# Mutating a minibinder against a MarR family regulator

The target was a MarR family transcriptional regulator from Micrococcaceae: MAENEQTISPAGRMHPASVHLRRILVLNDVMEYRMRMHLKTNDTDFQAMQQLMQLGPLTPSKLAGALHLTTAAITSVIDRLEKAGHAERVPHPTDRRGVLVKPTDSSVREAMAQLMPMILKTDSLVREMDDKEQQAVTRYLQGAADAVQERIDAMAQEFDGQSGDASGPATASSPNKTVRKEDK

The starting binder was: PSEDERRLYEEFIELFKIVREKYERGEPISDPAWHRFFLAYMAILRGDIKRARKYVRELRRLLES

Predicted structure:
Amino acid sequence: MAENEQTISPAGRMHPASVHLRRILVLNDVMEYRMRMHLKTNDTDFQAMQQLMQLGPLTPSKLAGALHLTTAAITSVIDRLEKAGHAERVPHPTDRRGVLVKPTDSSVREAMAQLMPMILKTDSLVREMDDKEQQAVTRYLQGAADAVQERIDAMAQEFDGQSGDASGPATASSPNKTVRKEDK
Amino acid sequence: PSEDERRLYEEFIELFKIVREKYERGEPISDPAWHRFFLAYMAILRGDIKRARKYVRELRRLLES
């Protein structure tokens, strides 16, 4: 970069890795917003689709639990997603009176089309490095993820302890809620 | 991680490499295989070992057919 370190460095300099990490986090928010707009869903309906894409087929009860919604509310969510062609009810394989909710094949194909090129390209970038470099990148990213998780856990304790009736932290990261702090 | 989790992770990495090689060479991957790859990938990111094992096994079967 043509800019010298002295004009950037003294009071506010961040390590370039930290700058890129922050940029990735911001870009991820933009990507999720664009995907929600593409699906033409409200935030709740989008969160339901994220659960279905990440966990696979779920009963309405499990989906309601994951989103902290009532039975009536999840029925409305599923109805809207079915009407939009994003999800469908299918017979439960072992409970003849039950149903599973799954993404439609078209929804899965579209998600694959949007995400897989980026996932494969970012994976190839680290694979071009030697083993020592790959280990260093892995250590950094694991440490960064742990730091974020620790902050999320602390906020949940602080905010839930204050209100006692917290509807919970934002559920935008619901898939991450099943990743336990102890690195299962 | 447990030995079982380590083995699962290694198995997924093997399958990811196969998917990557097919993608880079322009070789077709079936829609069911793409779906299982996505589900396995997400389950691993979430630490959901039970689902990850299921989808990894299904992915391997689909890639070998």
């Amino acid at each position: 970069m043509a800019e010298n370190e002295q004009t950037i460095s003294p009071a506010g300099r961040m390590h370039p890795a930290s700058v890129h990490l922050r940029r990735i986090l911001v870009l991820n928010d933009v990507m999720e917003y664009r995907m929600r707009m593409h699906l033409k869903t409200n935030d709740t309906d989008f969160q339901a689709m994220q659960q279905l894409m990440q966990l696979g087929p779920l009963t309405p009860s499990k989906l309601a639990g994951a989103l902290h919604l009532t039975t009536a509310a999840i029925t409305s969510v599923i109805d809207r997603l079915e009407k939009a062609g994003h999800a469908e009810r299918v017979p439960h394989p072992t409970d003849r009176r039950g149903v599973l909710v799954k993404p439609t094949d078209s929804s899965v194909r579209e998600a694959m089309a949007q995400l897989m090129p980026m996932i494969l390209k970012t994976d190839s970038l680290v694979r071009e490095m030697d083993d020592k470099e790959q280990q260093a990148v892995t250590r950094y990213l694991q440490g960064a993820a742990d730091a974020v998780q620790e902050r999320i856990d602390a906020m949940a304790q602080e905010f839930d302890g204050q209100s006692g009736d917290a509807s919970g932290p934002a559920t935008a990261s619901s898939p991450n809620k099943t990743v336990r702090k102890e690195d299962k | 991680p447990s030995e079982d989790e380590r083995r699962l992770y290694e198995e997924f990495i093997e399958l990811f490499k196969i998917v990557r090689e097919k993608y880079e060479r322009g070789e077709p991957i079936s829609d069911p295989a793409w779906h299982r790859f996505f589900l396995a990938y997400m389950a691993i990111l979430r630490g959901d070992i039970k689902r990850a094992r299921k989808y990894v096994r299904e992915l391997r079967r689909l890639l070998e057919s």

All structures and outcomes below are computer predictions, and none has been tested by experiment.

1. The first mutant changed R to K at position 20, in the binder's first helix. R20 formed a salt bridge with target D123 and sat near the like-charged R127. The mutation seemed inconsequential for predicted binding, so the starting design remained the running best. The lysine rested against target L120 instead, and losing an attraction and a repulsion together may have evened out.

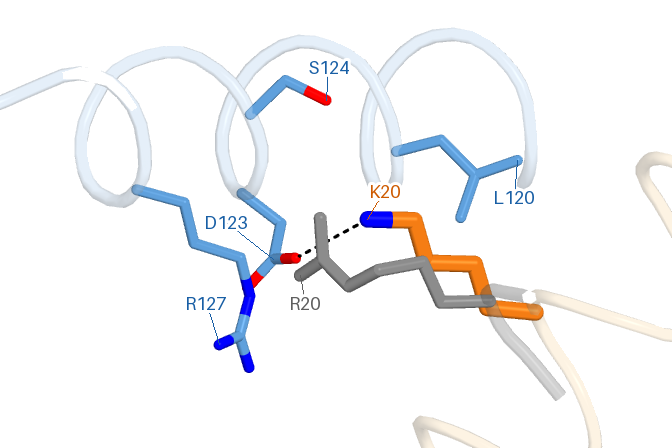
R to K at position 20 near target L120, D123 and R127, with the old side chain gray, the new one orange and target residues blue. These views use one predicted model apiece and draw its polar contacts as dashes; the text counts only contacts that most of the models share.

2. Next came F to M at both positions 16 and 38. F16, in the first helix, touched target I119, L120 and D123, while F38, in the second, touched M53, M112 and L115. With both mutations made, the binder was predicted to grip far more tightly, and it became the running best. M16 met target M116, I119 and L120, and M38 met M53, V108 and M112. The binder shifted, bringing its V19 against target M116 and its W34 against R109, while R20 lost its salt bridge. Flexible methionines may have fitted these nonpolar patches better than rigid rings, though neither could be credited alone.

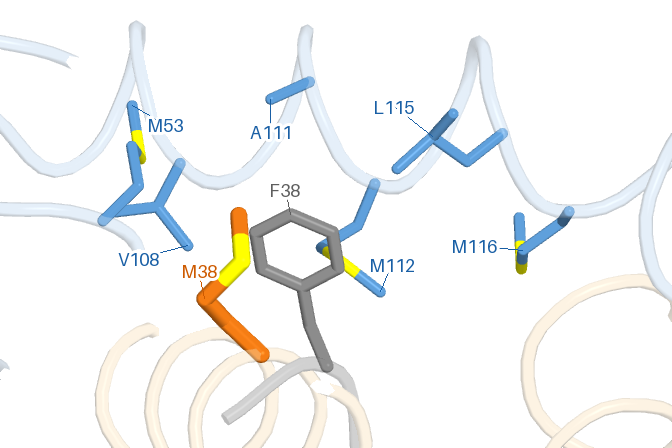
F to M at position 38, with target M53, V108, M112 and L115.

3. This mutant combined K to Q at position 17 with D to G at position 31. K17 lay against target L120, and D31, in the second helix, bridged to R109 while pressing against the like-charged D105. In the predictions, the pair underperformed the running best and was dropped. Both new residues only grazed the target, and the binder moved, its H35 reaching target L52 and P103. Losing the lysine's hydrocarbon stem from L120 may have mattered.

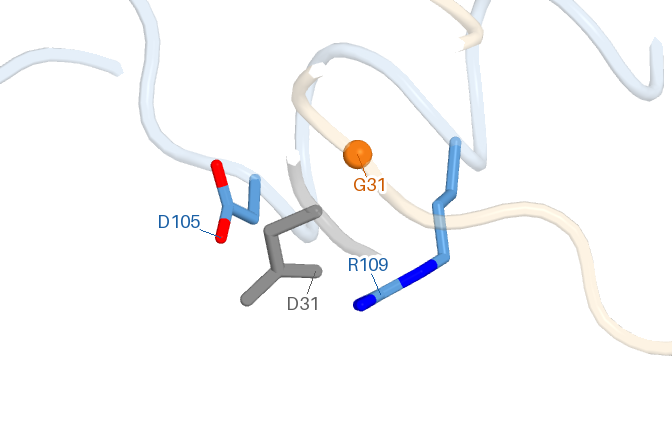
D to G at position 31, beside target D105 and R109.

4. Two aromatics were exchanged: Y to F at position 23 and F to Y at position 37. Y23, in the first helix, touched target A113 and M116, and F37, in the second, touched M112 and M116. This mutant's computed binding was far weaker than that of the running best. The binder could not be placed reliably, leaving no new contacts to interpret. A hydroxyl may have been unwelcome among the target's methionines, missed at position 23, or both.

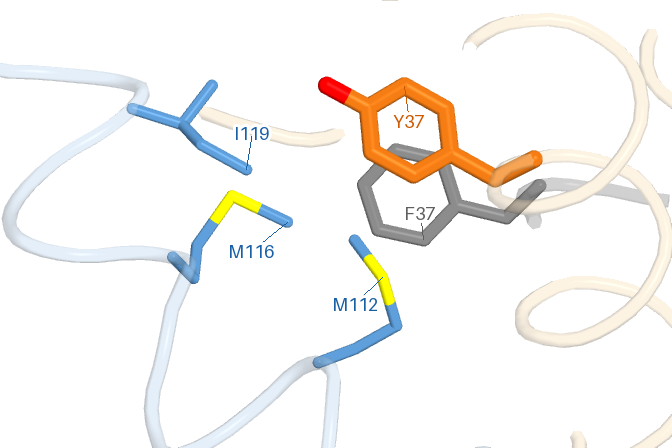
F to Y at position 37, with target M112, M116 and I119.

5. The next mutation was R to H at position 20, where the arginine by now lay along target M116, P117 and L120. Placed in the running best, it appeared favorable to predicted binding and was carried forward. Histidine touched the same residues, so the contacts alone did not explain the gain. A compact, mostly uncharged ring plausibly suited this nonpolar stretch better than a long, charged chain.

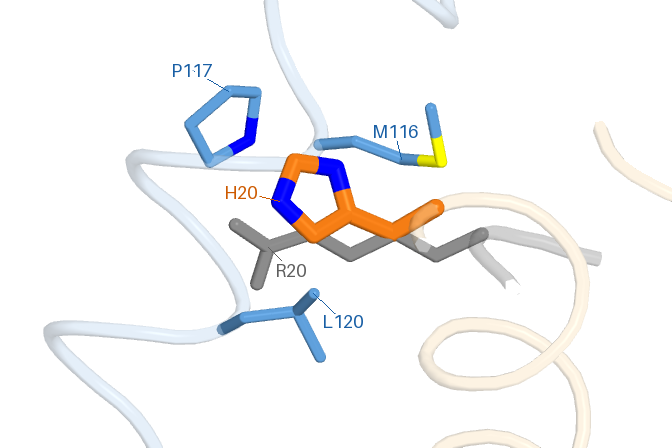
R to H at position 20, alongside target M116, P117 and L120.

6. Changing F to K at position 37 replaced the ring that leaned on target M112 and M116. Once this was done, the binder was expected to hold far more loosely than the running best, and the mutation was discarded. No trustworthy bound arrangement emerged. The likely problem was the cost of burying a charge against two methionines.

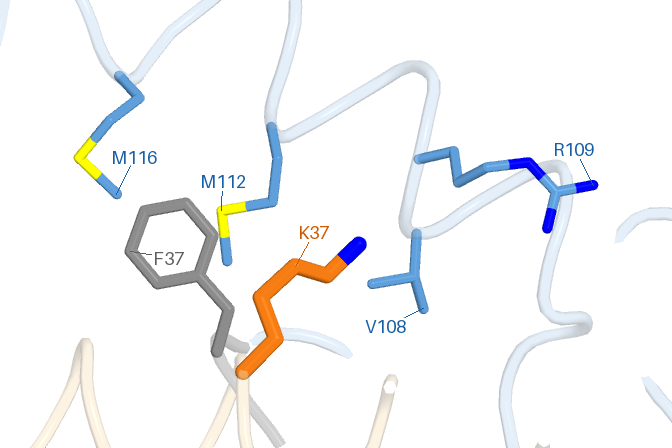
F to K at position 37, with target V108, R109, M112 and M116.

7. Another mutant took F to G at position 37, removing the side chain that met target M112 and M116. Its predicted standing roughly matched the running best, which stayed in place. Glycine only brushed M112, and other contacts rearranged, with binder I13 gaining target L120 and binder M16 losing I119. The ring was apparently dispensable, suggesting that lysine had suffered from what it brought more than from what it displaced.

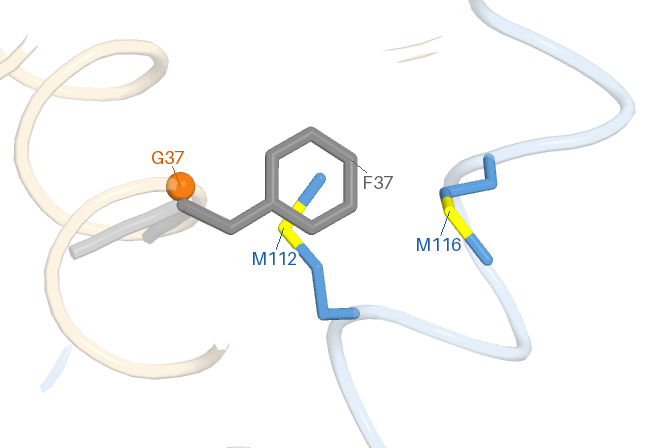
F to G at position 37, next to target M112 and M116.

8. Here Y to E at position 9 accompanied Y to L at position 23, both in the first helix. Y9 hardly reached target R127, whereas Y23 sat against A113 and M116. The mutant's modelled binding was far weaker than that of the running best. E9 found no lasting partner, L23 kept only M116, and binder H20 lost its own contact with M116. Leucine may have been too short to stand in for the ring, although the new charge could also have contributed.

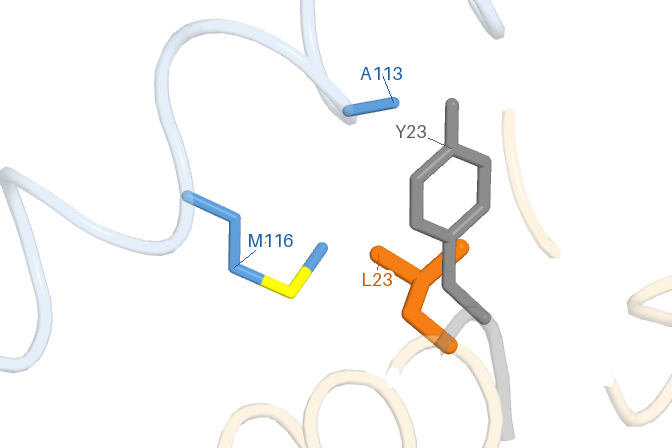
Y to L at position 23, with target A113 and M116.

9. D to G at position 31 was then tried alone. The aspartate had been paired with target R109 but also lay against the acidic D105. The mutation looked favorable to predicted binding and joined the running best. G31 made only glancing contact with D105, and binder Y23 picked up R109. Relief from charge repulsion probably outweighed the lost salt bridge. This also cast suspicion on Q17 in mutant 3, though position 20 had changed in between.

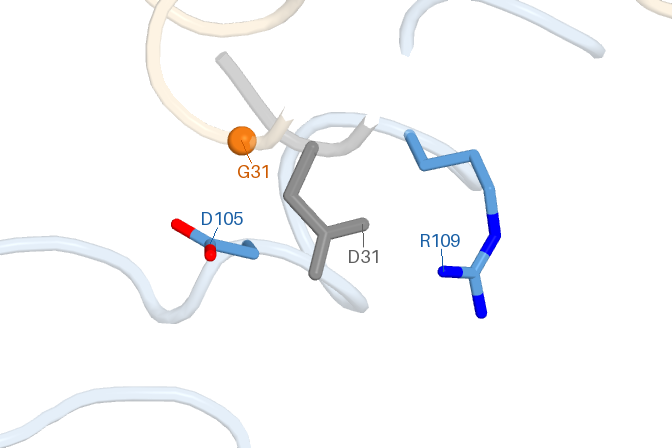
D to G at position 31, shown with target D105 and R109.

10. Farther along the second helix came M to Y at position 42, where methionine touched target M53 and Q54. With tyrosine in place, the binder was predicted to grip about as tightly as the running best, so M42 stayed. The ring met the same target residues, while binder K17 lost L120. This site seemed to have room for more bulk without rewarding it.

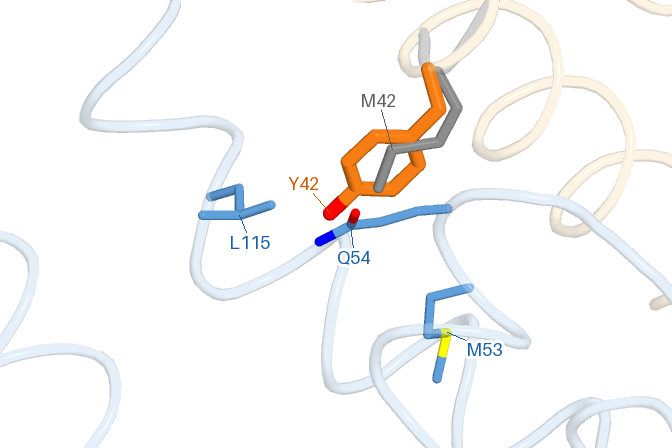
M to Y at position 42, near target M53, Q54 and L115.

11. This mutant paired H to W at position 20 with W to Y at position 34. H20 touched target M116 and L120, and W34, in the second helix, spanned R109, M112 and M116. The pair fell short of the running best in the predictions. W20 reached A113 and P117 as well as the old partners, but Y34 retained only R109. Losing cover over the two methionines may have cost more than the broader contact at position 20 could repay, though the effects were not separated.

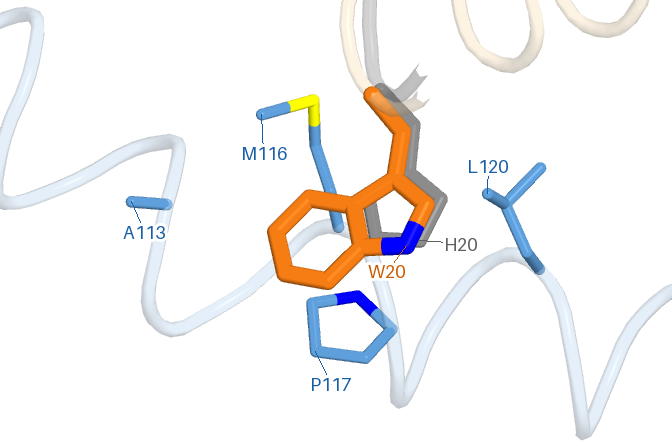
H to W at position 20, with target A113, M116, P117 and L120.

12. Two neighbors changed together: F to L at position 37 and M to F at position 38. F37 contacted target M112 and M116, and M38 contacted M53, V108 and M112. Computed binding was on par with the running best, and neither mutation was kept. L37 held on to M112, F38 kept the methionine's partners, and binder E10 gained a salt bridge to target R127. Either both mutations were tolerated or their effects offset each other.

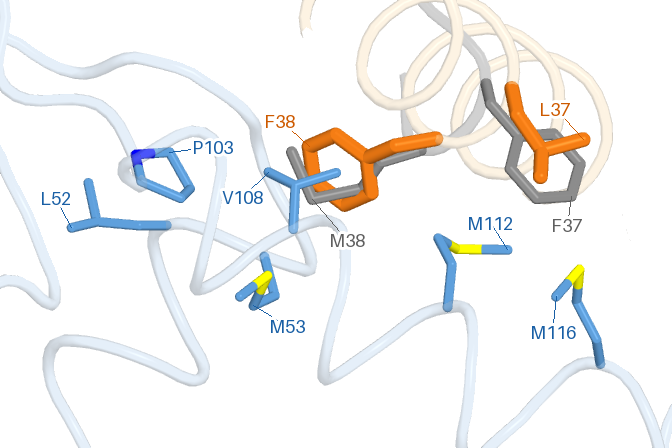
F to L at position 37 and M to F at position 38, with target M53, V108, M112 and M116.

13. In the first helix, I to M at position 13 altered a residue that rested on target D123. It seemed to make little difference to predicted binding and was not adopted. Methionine added I119 and L120 while keeping D123. The extra contacts brought no evident benefit, perhaps because pinning down a flexible chain has its own cost.

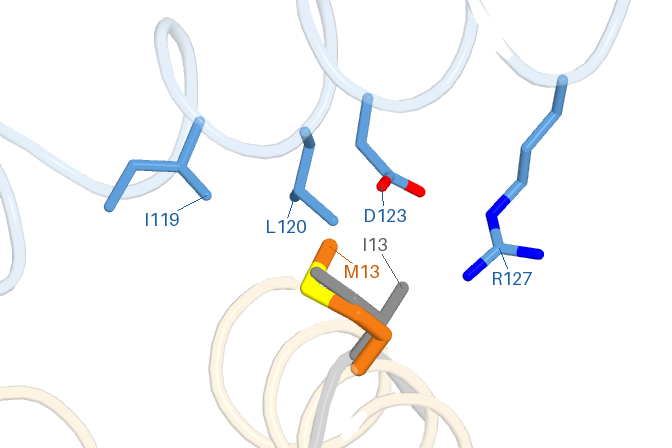
I to M at position 13, beside target I119, L120, D123 and R127.

14. The mutation W to E at position 34 replaced the large ring lying across target R109, M112 and M116. The resulting binder was expected to grip more loosely than the running best. Glutamate formed a salt bridge with R109 and still touched M112, but it lost M116, and binder H35 and Y41 also gave up contacts. A charge pair apparently could not replace tryptophan's broad nonpolar face, in keeping with mutant 11.

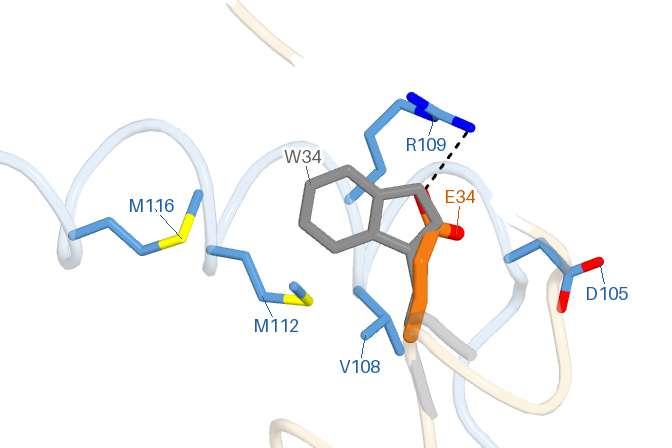
W to E at position 34, with target R109, M112 and M116.

15. Next, K to L at position 17 was combined with M to S at position 42. K17 touched target L120, and M42 touched M53 and Q54. In predicted standing, this set trailed the running best by a wide margin. L17 made no consistent contact, S42 kept only Q54, and binder Y23 and H35 lost target R109 and D105, respectively. Both replacements may have lacked the necessary reach, but the blame could not be divided.

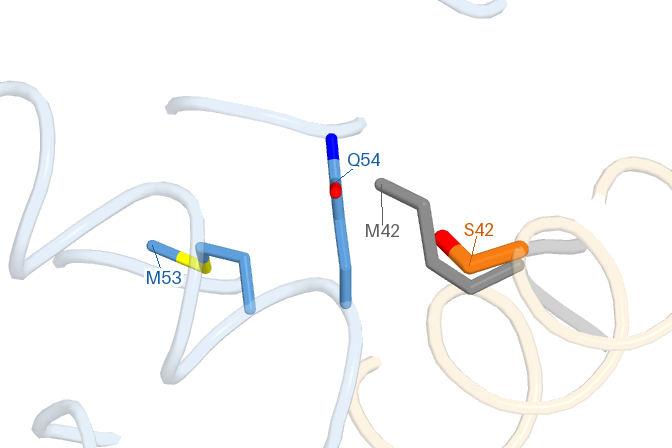
M to S at position 42, next to target M53 and Q54.

16. This mutant changed H to K at position 20, where histidine lay against target M116 and L120. Its modelled binding was far weaker than that of the running best. Lysine kept only L120, and the binder shifted, pulling its M16 off target M116 and I119 and its I13 off D123. In mutant 1, lysine had merely replaced another long, positive side chain. Here it displaced a compact ring that probably helped seat the first helix.

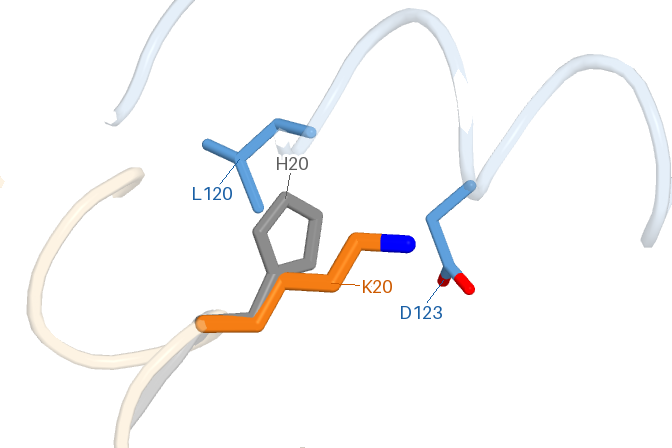
H to K at position 20 near target L120 and D123, with the old binder laid onto the new pose.

17. In the second helix, L to M at position 39 changed a residue that only skimmed target G56. The mutation appeared neutral for predicted binding, and the running best stood. Methionine reached target P57, but this contact probably lay too near the edge of the interface to matter much.

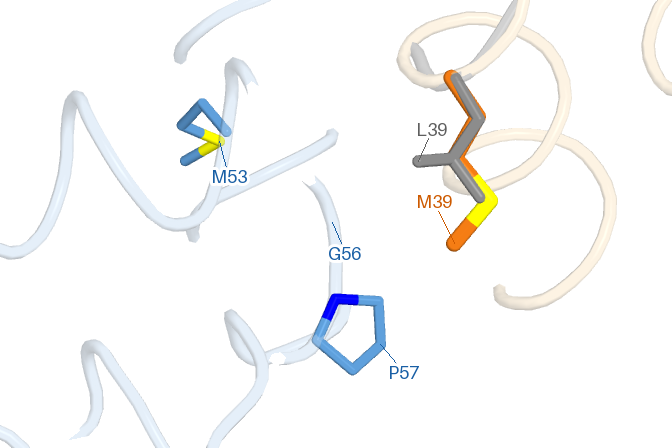
L to M at position 39, with target M53, G56 and P57.

18. Y to F at position 9 was paired with F to L at position 37. Y9 had no regular partner on the target, while F37 touched M112 and M116. Once both were made, the binder was predicted to grip more tightly, and it became the running best. F9 also stayed clear of the target, and L37 touched only M112. Binder I13 gained target L120, while Y41 lost M112. The smaller leucine may have let the helices settle differently, but the contacts did not clearly explain the gain, and neither mutation was tested alone.

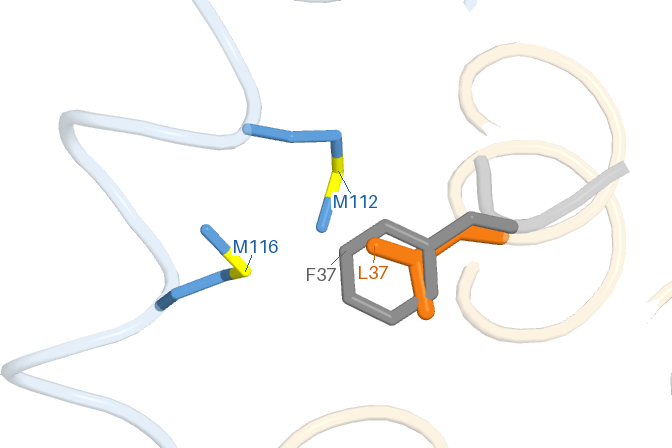
F to L at position 37, beside target M112 and M116.

Mutant 18 was the best design overall, with a confidently modelled interface and far better predicted binding than the start. It carried F9, M16, H20, G31, L37 and M38, giving this sequence: PSEDERRLFEEFIELMKIVHEKYERGEPISGPAWHRLMLAYMAILRGDIKRARKYVRELRRLLES

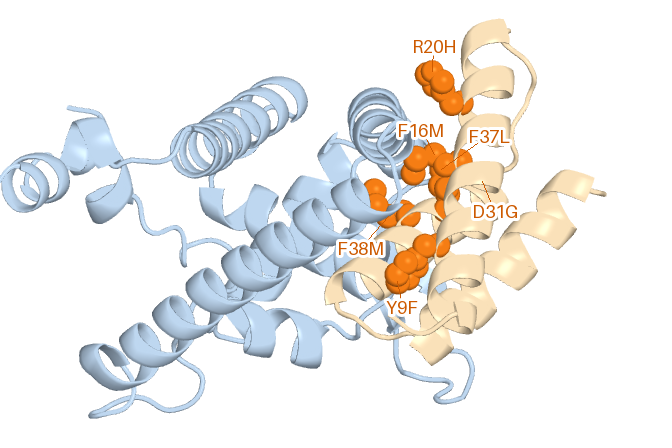
The whole final complex, with the target pale blue, the binder pale orange and the side chains that differ from the start as orange spheres.

Taken together, the predictions favored a binder that covered the target's nonpolar helical face, formed by M112, M116, I119 and L120, and extended to M53. On the binder's first helix, that meant a flexible methionine at position 16 and a compact histidine at position 20, in preference to arginine or lysine. On the second, it meant a broad tryptophan at position 34 and a methionine at position 38, although the benefit of M16 and M38 was seen only as a pair. Binder K17, Y23 and a sizable residue at position 42 also looked worth keeping, with the caution that their apparent value came from double mutants.

Position 37 needed little bulk, and leucine there was favored in company with F9. The predictions argued against lysine at 37, and possibly tyrosine, beside the target's methionines. They also favored glycine over an acid at position 31, next to target D105, and discouraged trading the tryptophan at 34 for a salt bridge. Extra reach at positions 13 and 39 earned nothing evident, so the fit of side chains on the central nonpolar face seemed to matter more than simply touching more of the target.